A protein surface that mixes oily and charged side chains poses a chemical dilemma. Covering its leucines, isoleucines and methionines releases water, which is favorable, but covering the neighboring glutamates and lysine can strip away water that those charges need. The helical site considered here, on a cation-binding protein from Pseudomonadota, is such a surface, and the binder is a nanobody of 119 residues. All structures and binding outcomes below are computed by a model, and none is measured in an experiment.

Target sequence: MTFVRQIPRMLQDEHRATIAVLERLESILARAKPNSPPPSSNELNSALGDLSTAIEGEIGSHFAFEEQELFSRLRETGDHMIAELLTAEHEIILSLGRDVASLARQAKNAGFSEDSWRLFYPQGYELIERMVAHIQKEEMALLPIVDELLDEEQDEMLAMEYAGQR

Starting nanobody: QVQLQESGGGLVQSGGSLRLSCAASRNFYALLEMGWYRQAPGNQRELVASILFYGSTDYVDSVKGRFTISRDIAENTVYLQMNSLNPEDTAVYYCKGTFLSLYRSEDYWGKGTQVTVSS

The two are predicted to dock like this:
Amino acid sequence: MTFVRQIPRMLQDEHRATIAVLERLESILARAKPNSPPPSSNELNSALGDLSTAIEGEIGSHFAFEEQELFSRLRETGDHMIAELLTAEHEIILSLGRDVASLARQAKNAGFSEDSWRLFYPQGYELIERMVAHIQKEEMALLPIVDELLDEEQDEMLAMEYAGQR
Amino acid sequence: QVQLQESGGGLVQSGGSLRLSCAASRNFYALLEMGWYRQAPGNQRELVASILFYGSTDYVDSVKGRFTISRDIAENTVYLQMNSLNPEDTAVYYCKGTFLSLYRSEDYWGKGTQVTVSS
Repeated sequence: MTFVRQIPRMLQDEHRATIAVLERLESILARAKPNSPPPSSNELNSALGDLSTAIEGEIGSHFAFEEQELFSRLRETGDHMIAELLTAEHEIILSLGRDVASLARQAKNAGFSEDSWRLFYPQGYELIERMVAHIQKEEMALLPIVDELLDEEQDEMLAMEYAGQR
Repeated sequence: QVQLQESGGGLVQSGGSLRLSCAASRNFYALLEMGWYRQAPGNQRELVASILFYGSTDYVDSVKGRFTISRDIAENTVYLQMNSLNPEDTAVYYCKGTFLSLYRSEDYWGKGTQVTVSS
């Protein structure tokens, strides 16, 4: 799907980056069992680091920008339902993400214990499922609306501001 | 895998009302769209009403003003309130849900519930 405006293209690119991090996590979980922590490795530590970095930085910035700049504009058109639903999902995803990121940071280099793995495994799968579904809802509903809602000047201004924040 | 279970069908006199329910299994946050379809003997299955994940609804013309689709997100359930029923509404009513599975969407159907409207 191709957008005319920069903002939805930037957000879509961030979605692709987030999905790539989640695919690495899914690959780790799929090769493991729920009660048997995987052995430590440089590959695992790198994936855990990328995961925690994405959760604690990039995903939060993405959600904050949407809430502060896009959902407010969407509400001004009288369409509150999409904005309210996506905001509620952001809260759930960020809360779950902080728990997953904390477990990932603790396990990086030190490894998972049976107890930490039993927490990480199901929460990791839940994070993947919720985040992927959330991304697809944004691409199907939010981004097309934003592409039509923003005029060229608004789009350029927001793109400069968003790029400056990163 | 998602399972859909309809309930609420039955026999009702013309002019009466029924409320259908469709309970989804665990993944309502992955829901894109739910819909009610109906199939009378000898006919093709037709869309009756649909509701998108953010609440927007659509209806076939023959039921507008008489039927209302709604949902309860917390209970993973979609409803069809059917008022002012007439014999032409007699059919098996099916729930259809479109749910996201990792990187794709999939459609699921319930087994159906019979609605019979006597004259």

Residues are numbered sequentially along each chain, without an antibody numbering scheme. All three binding loops of the starting nanobody reach the target. In CDR1, Tyr29 lies against the target's Glu129 and Arg130, with a hydrogen bond to Glu129 and a backbone hydrogen bond to Lys137, while Leu32 rests on Met140. In CDR2, Phe53 meets the target's Leu85, Lys137 and Ala141, and Tyr54 covers Met81 and Ile82. In CDR3, Leu100 touches the target's Ala133 and Gln136, Leu102 touches Glu26 and Val132, and Tyr103 touches Ile19 and Glu23.

Each candidate carries a mutation in the nanobody and is compared with the reference, the best design up to that point. The starting nanobody is the first reference.

Y54W, in CDR2, leaves predicted affinity about the same. Tryptophan keeps the tyrosine's contacts with the target's Met81 and Ile82, and its larger ring also reaches Ala141. The position appears to have room for either aromatic, but an extra contact need not bring a benefit. The reference keeps Tyr54.

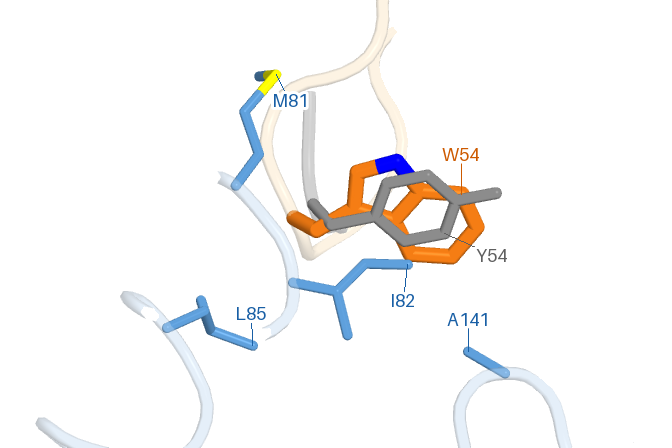
Y54W beside target residues Met81, Ile82, Leu85 and Ala141, with the old side chain gray, the new one orange and the target's residues blue. The close-ups each come from a single predicted structure, whose polar contacts are dashed; the description keeps to bonds found in a majority of the models.

R104K, in CDR3, is predicted to bind about as well as the reference. Arginine only grazes the target's Gln136, and lysine does likewise. Exchanging one long, positive side chain for another at the margin of the interface alters little, and Arg104 stays.

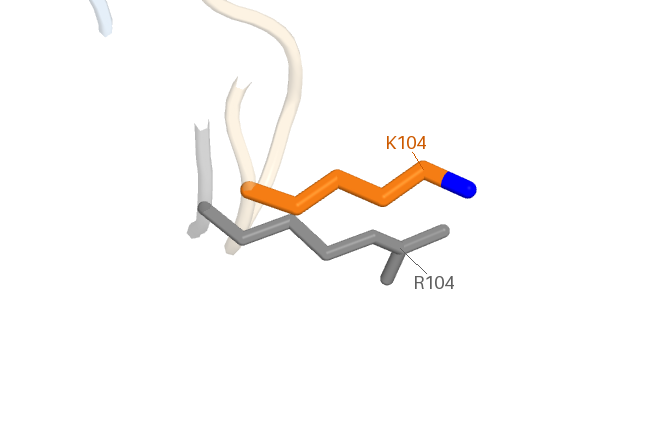
R104K, with no target residue near enough to be drawn.

With Y103N, in CDR3, predicted affinity decreases. Tyr103 lies against the target's Ile19 and Glu23, whereas the asparagine candidate cannot be placed reliably on the target, so its contacts are unknown. A short, polar amide is plausibly a poor substitute for a broad ring next to an isoleucine. The mutation is discarded.

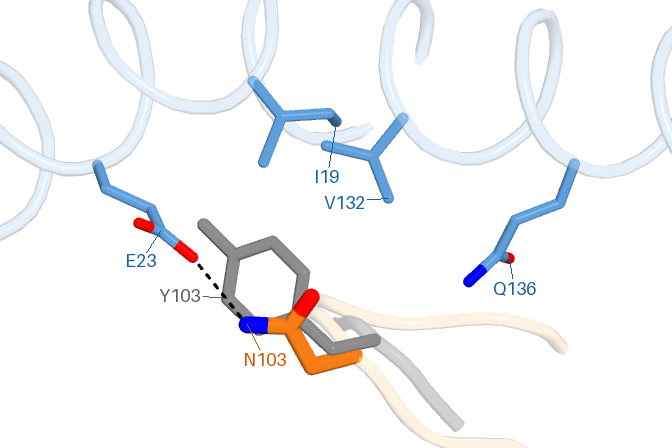
Y103N with target residues Ile19, Glu23, Val132 and Gln136.

F53Y, in CDR2, is computed to be unfavorable. Phe53 sits among the target's Leu85, Lys137 and Ala141, where the hydrocarbon stem of the lysine can serve as nonpolar surface. With tyrosine, the model finds no dependable binding arrangement. The only addition is a hydroxyl, which may crowd the site or be buried without a partner. Phe53 is retained.

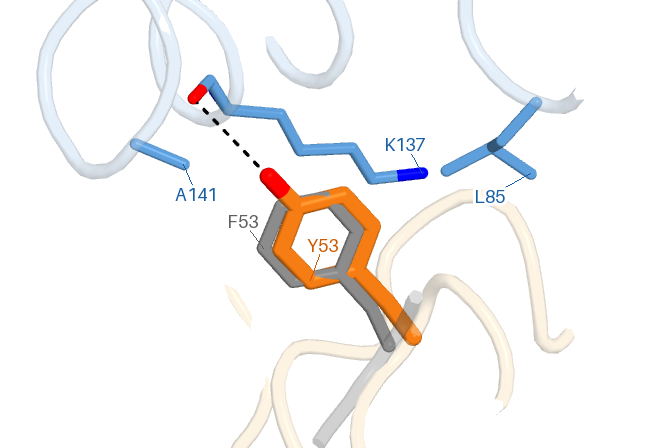
F53Y with target residues Leu85, Lys137 and Ala141.

F53H, at the same position, scores below the reference. Here too the modelled complex is too uncertain to show what replaces the contacts with Leu85, Lys137 and Ala141. Histidine is smaller than phenylalanine and tyrosine is larger, but both put polar atoms on the ring, so polarity is the likelier common cause. The reference is unchanged.

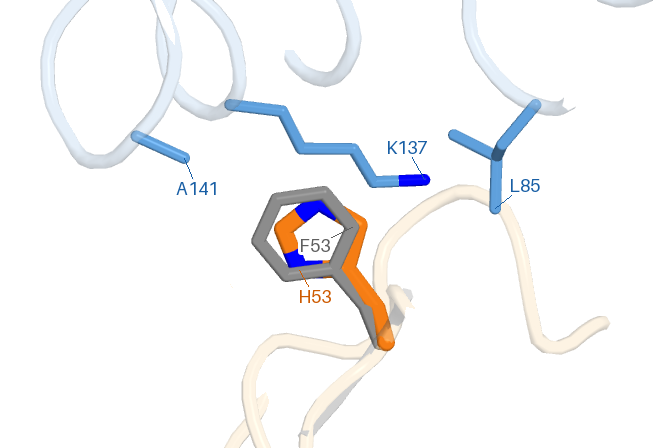
F53H, with the variant laid onto the earlier design's pose, beside target residues Leu85, Lys137 and Ala141.

N27V, in CDR1, makes no appreciable difference to predicted affinity. Neither asparagine nor valine stays in touch with the target, although the nanobody's Tyr54 picks up a contact with the target's Ala141. A more hydrophobic side chain presumably gains little when it has no target surface to cover. Asn27 remains.

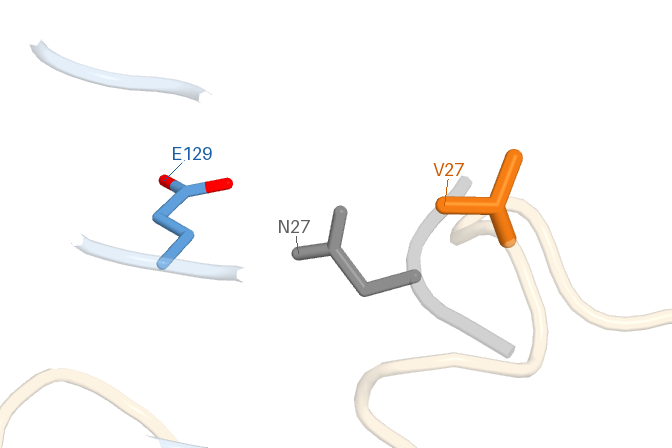
N27V near the target's Glu129.

Y103F, in CDR3, is predicted to bind better. Phenylalanine keeps the tyrosine's contacts with the target's Ile19 and Glu23 and adds Leu22, Glu26, Ile128 and Val132. Without the hydroxyl, the ring seems able to settle into a hydrophobic pocket with glutamates at its rim, a reading that also fits the poor result with asparagine.

Other nanobody residues adjust as well. Leu32 gains the target's Gln136, Leu100 trades Gln136 for Val132, and Leu102 reaches Tyr125. Removing a single oxygen can thus affect contacts across two loops. This candidate becomes the reference.

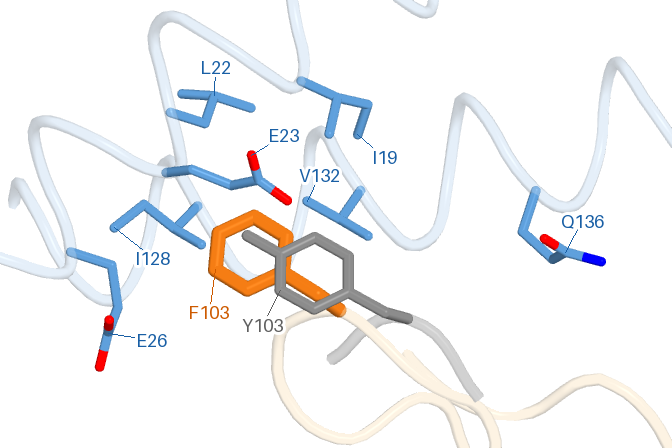
Y103F among target residues Ile19, Leu22, Glu23, Glu26, Ile128, Val132 and Gln136.

With S101R, in CDR3, predicted affinity increases. Neither the serine nor the arginine has a lasting contact with the target, so the contacts do not explain the gain. A positive charge might be drawn toward this glutamate-rich site from a distance, or the new side chain might influence the shape of the loop, but both ideas are conjecture. The reference now carries Y103F+S101R.

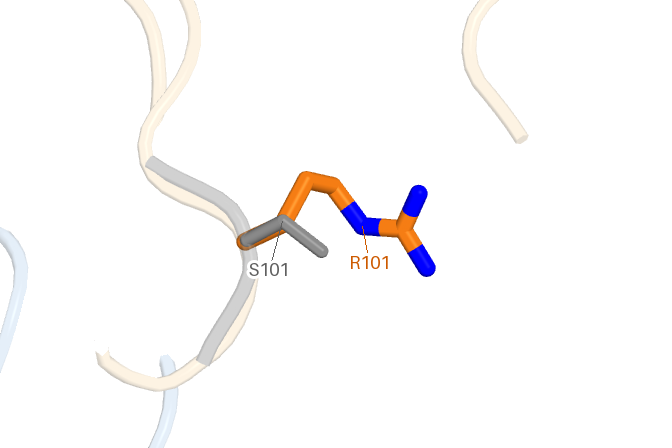
S101R, with no target residue within drawing range.

F28N, in CDR1, is predicted to bind far worse. Phe28 only brushes the target's Lys137, yet the asparagine candidate has no trustworthy placement on the target. So faint a contact hardly accounts for the loss. The ring may instead support the fold of CDR1 and so position its neighbor Tyr29. Phe28 is kept.

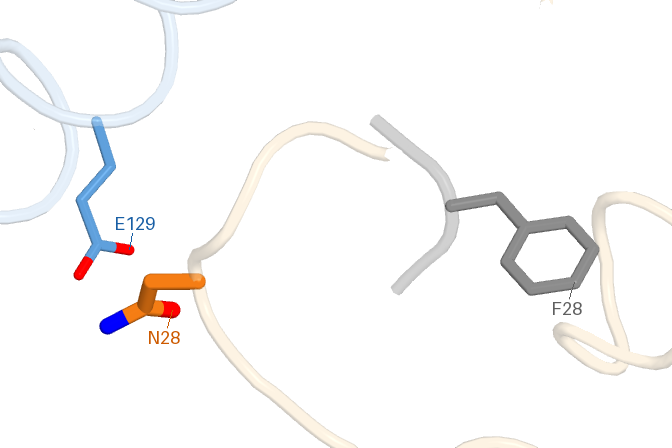
F28N, with the variant laid onto the earlier design's pose, near the target's Glu129.

F103L, in CDR3, scores far below the reference. Phe103 spans the target's Ile19, Leu22, Glu23, Glu26, Ile128 and Val132, while with leucine the model cannot settle on a bound structure. Leucine is nonpolar but smaller and not flat, and in this design it may fill too little of the pocket to hold the loop in place. The mutation is not adopted.

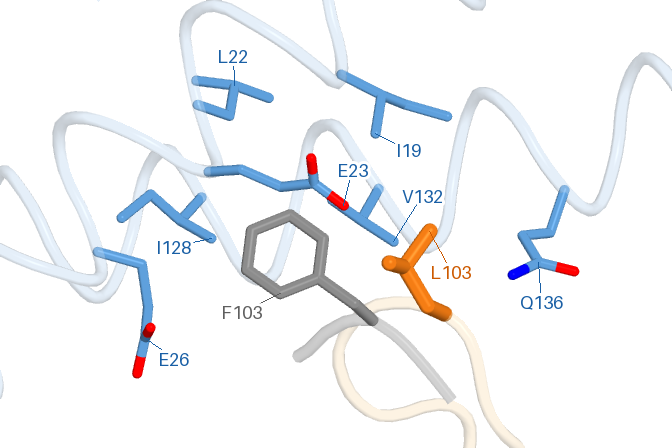
F103L with target residues Ile19, Leu22, Glu23, Glu26, Ile128, Val132 and Gln136.

L32I, in CDR1, is computed to be unfavorable. Leucine touches the target's Gln136 and Met140, but isoleucine holds only Met140. Elsewhere, the nanobody's Phe53 loses Ala141, Leu102 loses Tyr125, and Phe103 loses Leu22. Isoleucine has the same atoms as leucine but branches closer to the backbone, and that shape may shift how the whole nanobody sits. Leu32 stays in the reference.

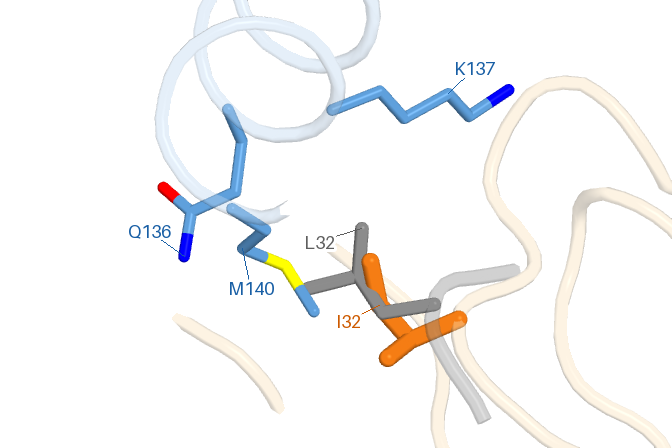
L32I beside target residues Gln136, Lys137 and Met140.

L100I, in CDR3, is predicted to bind far better. In the current reference Leu100 touches the target's Val132, Ala133 and Gln136, and isoleucine touches the very same residues. The nanobody even gives up the hydrogen bond from Tyr29 to Glu129 and a contact between Phe53 and Met140, so the contacts alone do not explain the result.

Branching near the backbone may fit this stretch of helix more closely, or restrict CDR3 to a suitable shape. The same substitution is unfavorable at position 32, which shows how much its effect depends on the surroundings. The reference becomes Y103F+S101R+L100I.

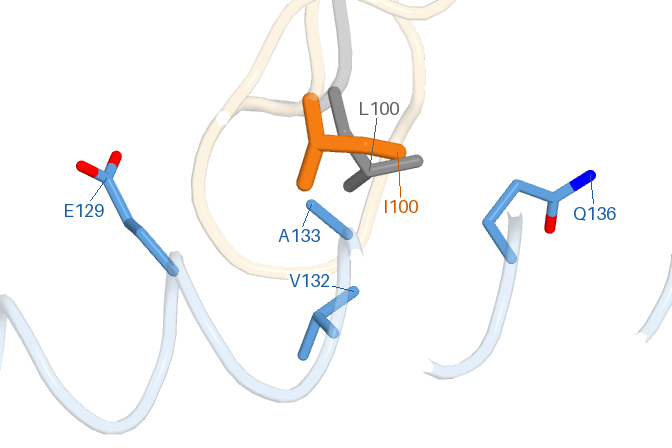
L100I beside target residues Glu129, Val132, Ala133 and Gln136.

F103L, now made on the reference containing Ile100, leaves predicted affinity essentially level. Leucine holds the target's Leu22, Glu23, Glu26 and Ile128 but lets go of Ile19 and Val132, and the nanobody's Tyr29 regains its hydrogen bond to Glu129.

The earlier F103L candidate, which scores far below its own reference, differs from this one only at position 100. Ile100 may steady the loop enough for a smaller nonpolar side chain to suffice. A mutation's outcome therefore belongs to the design in which it is tested. With no gain to be had, Phe103 stays.

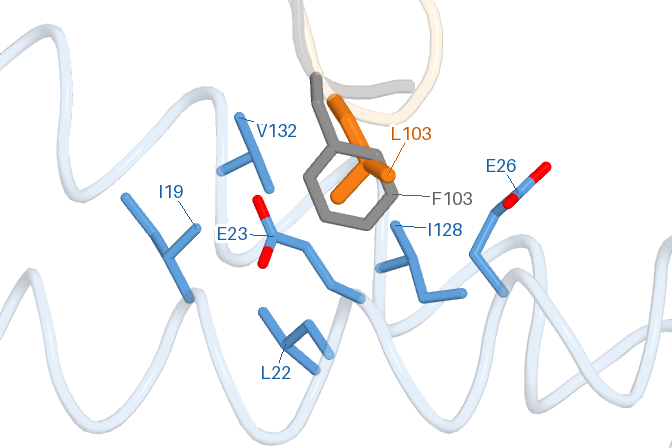
F103L in the Ile100 design, with target residues Ile19, Leu22, Glu23, Glu26, Ile128 and Val132.

R101K, in CDR3, scores about even with the reference. Arg101 now makes glancing contact with the target's Glu129, while lysine has no persistent partner. Their similar performance suggests that a long, positive side chain is enough here, with no need for a specific arginine interaction. Arg101 is carried forward.

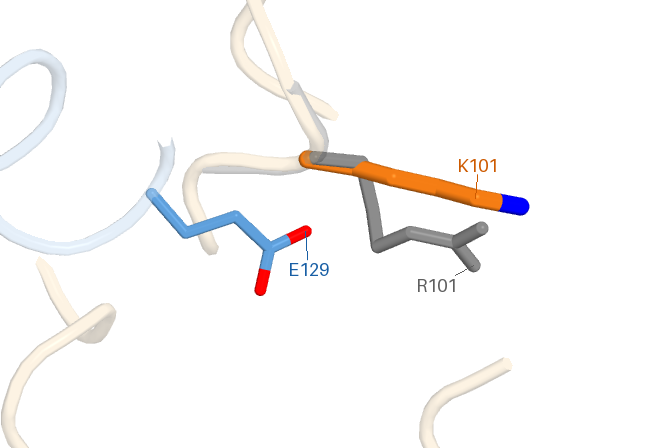
R101K near the target's Glu129.

With F103Y, which restores the original CDR3 residue, predicted affinity decreases sharply. Tyrosine keeps only the target's Glu23 and Val132, losing Ile19, Leu22, Glu26 and Ile128. The nanobody's Leu32 also parts from Lys137 and Leu102 from Tyr125, and the return of the Tyr29 hydrogen bond to Glu129 does not compensate. Since this reference tolerates leucine but not tyrosine, the pocket appears to care more about nonpolar character than about an aromatic ring. The reference keeps Phe103.

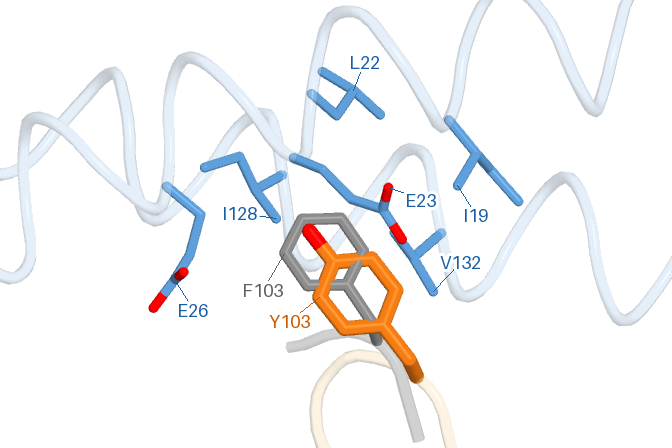
F103Y with target residues Ile19, Leu22, Glu23, Glu26, Ile128 and Val132.

I100Y, in CDR3, is computed to be strongly unfavorable. Tyrosine still touches the target's Val132 and Gln136 but loses Ala133, while the nanobody's Phe53 recovers Met140. The small alanine probably leaves a shallow hollow that a compact aliphatic side chain can occupy, isoleucine better than leucine, and that a long, rigid ring cannot. Ile100 is retained.

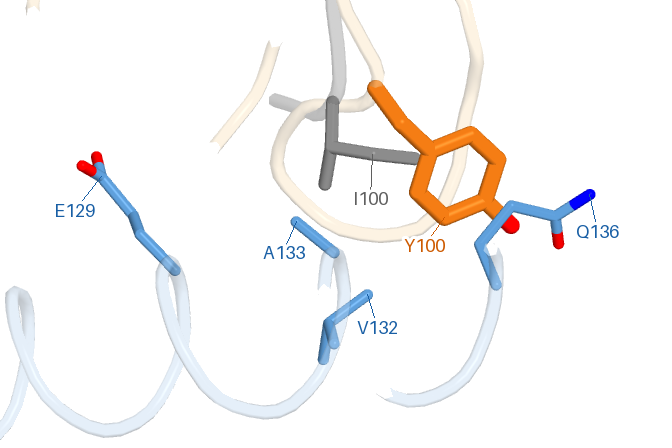
I100Y beside target residues Glu129, Val132, Ala133 and Gln136.

The best design overall carries L100I+S101R+Y103F, all in CDR3. It is predicted to bind far better than the starting nanobody, and its interface is modelled with confidence.

Final nanobody: QVQLQESGGGLVQSGGSLRLSCAASRNFYALLEMGWYRQAPGNQRELVASILFYGSTDYVDSVKGRFTISRDIAENTVYLQMNSLNPEDTAVYYCKGTFIRLFRSEDYWGKGTQVTVSS

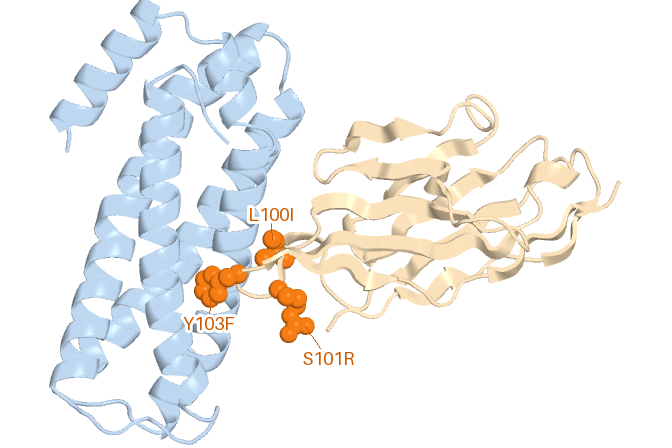
The whole final complex, with the target pale blue, the nanobody pale orange and the side chains of L100I+S101R+Y103F as orange spheres.

Against this target, the predictions favor nonpolar side chains of well-matched shape. Nanobody position 103 does best with phenylalanine, in the pocket formed by the target's Ile19, Leu22, Ile128 and Val132 and bordered by Glu23 and Glu26. Leucine matches it only when Ile100 is present. Position 100 favors isoleucine against the target's Val132, Ala133 and Gln136. Position 53 favors phenylalanine against Leu85, Lys137 and Ala141, and position 32 favors leucine against Gln136, Lys137 and Met140.

Around that core, position 54 accepts tyrosine or tryptophan near the target's Ile82 and Ala141, and position 101 is served by arginine or lysine, for reasons the contacts leave open. The nanobody's Tyr29 lies against the target's Glu129 and Arg130 and keeps its backbone hydrogen bond to Lys137. Its Arg26 forms a salt bridge with Glu129, and its Leu102 rests on Tyr125. No candidate mutates these residues, so their individual worth is untested.

The predictions argue against polar groups at positions 53 and 103, tyrosine at 100, isoleucine at 32, and replacing Phe28 with asparagine, however little that ring touches the target. They give no reward to the mutations tried at the peripheral positions 27 and 104. On this mixed surface, they favor covering the hydrophobic patches closely, even at the cost of a hydrogen bond.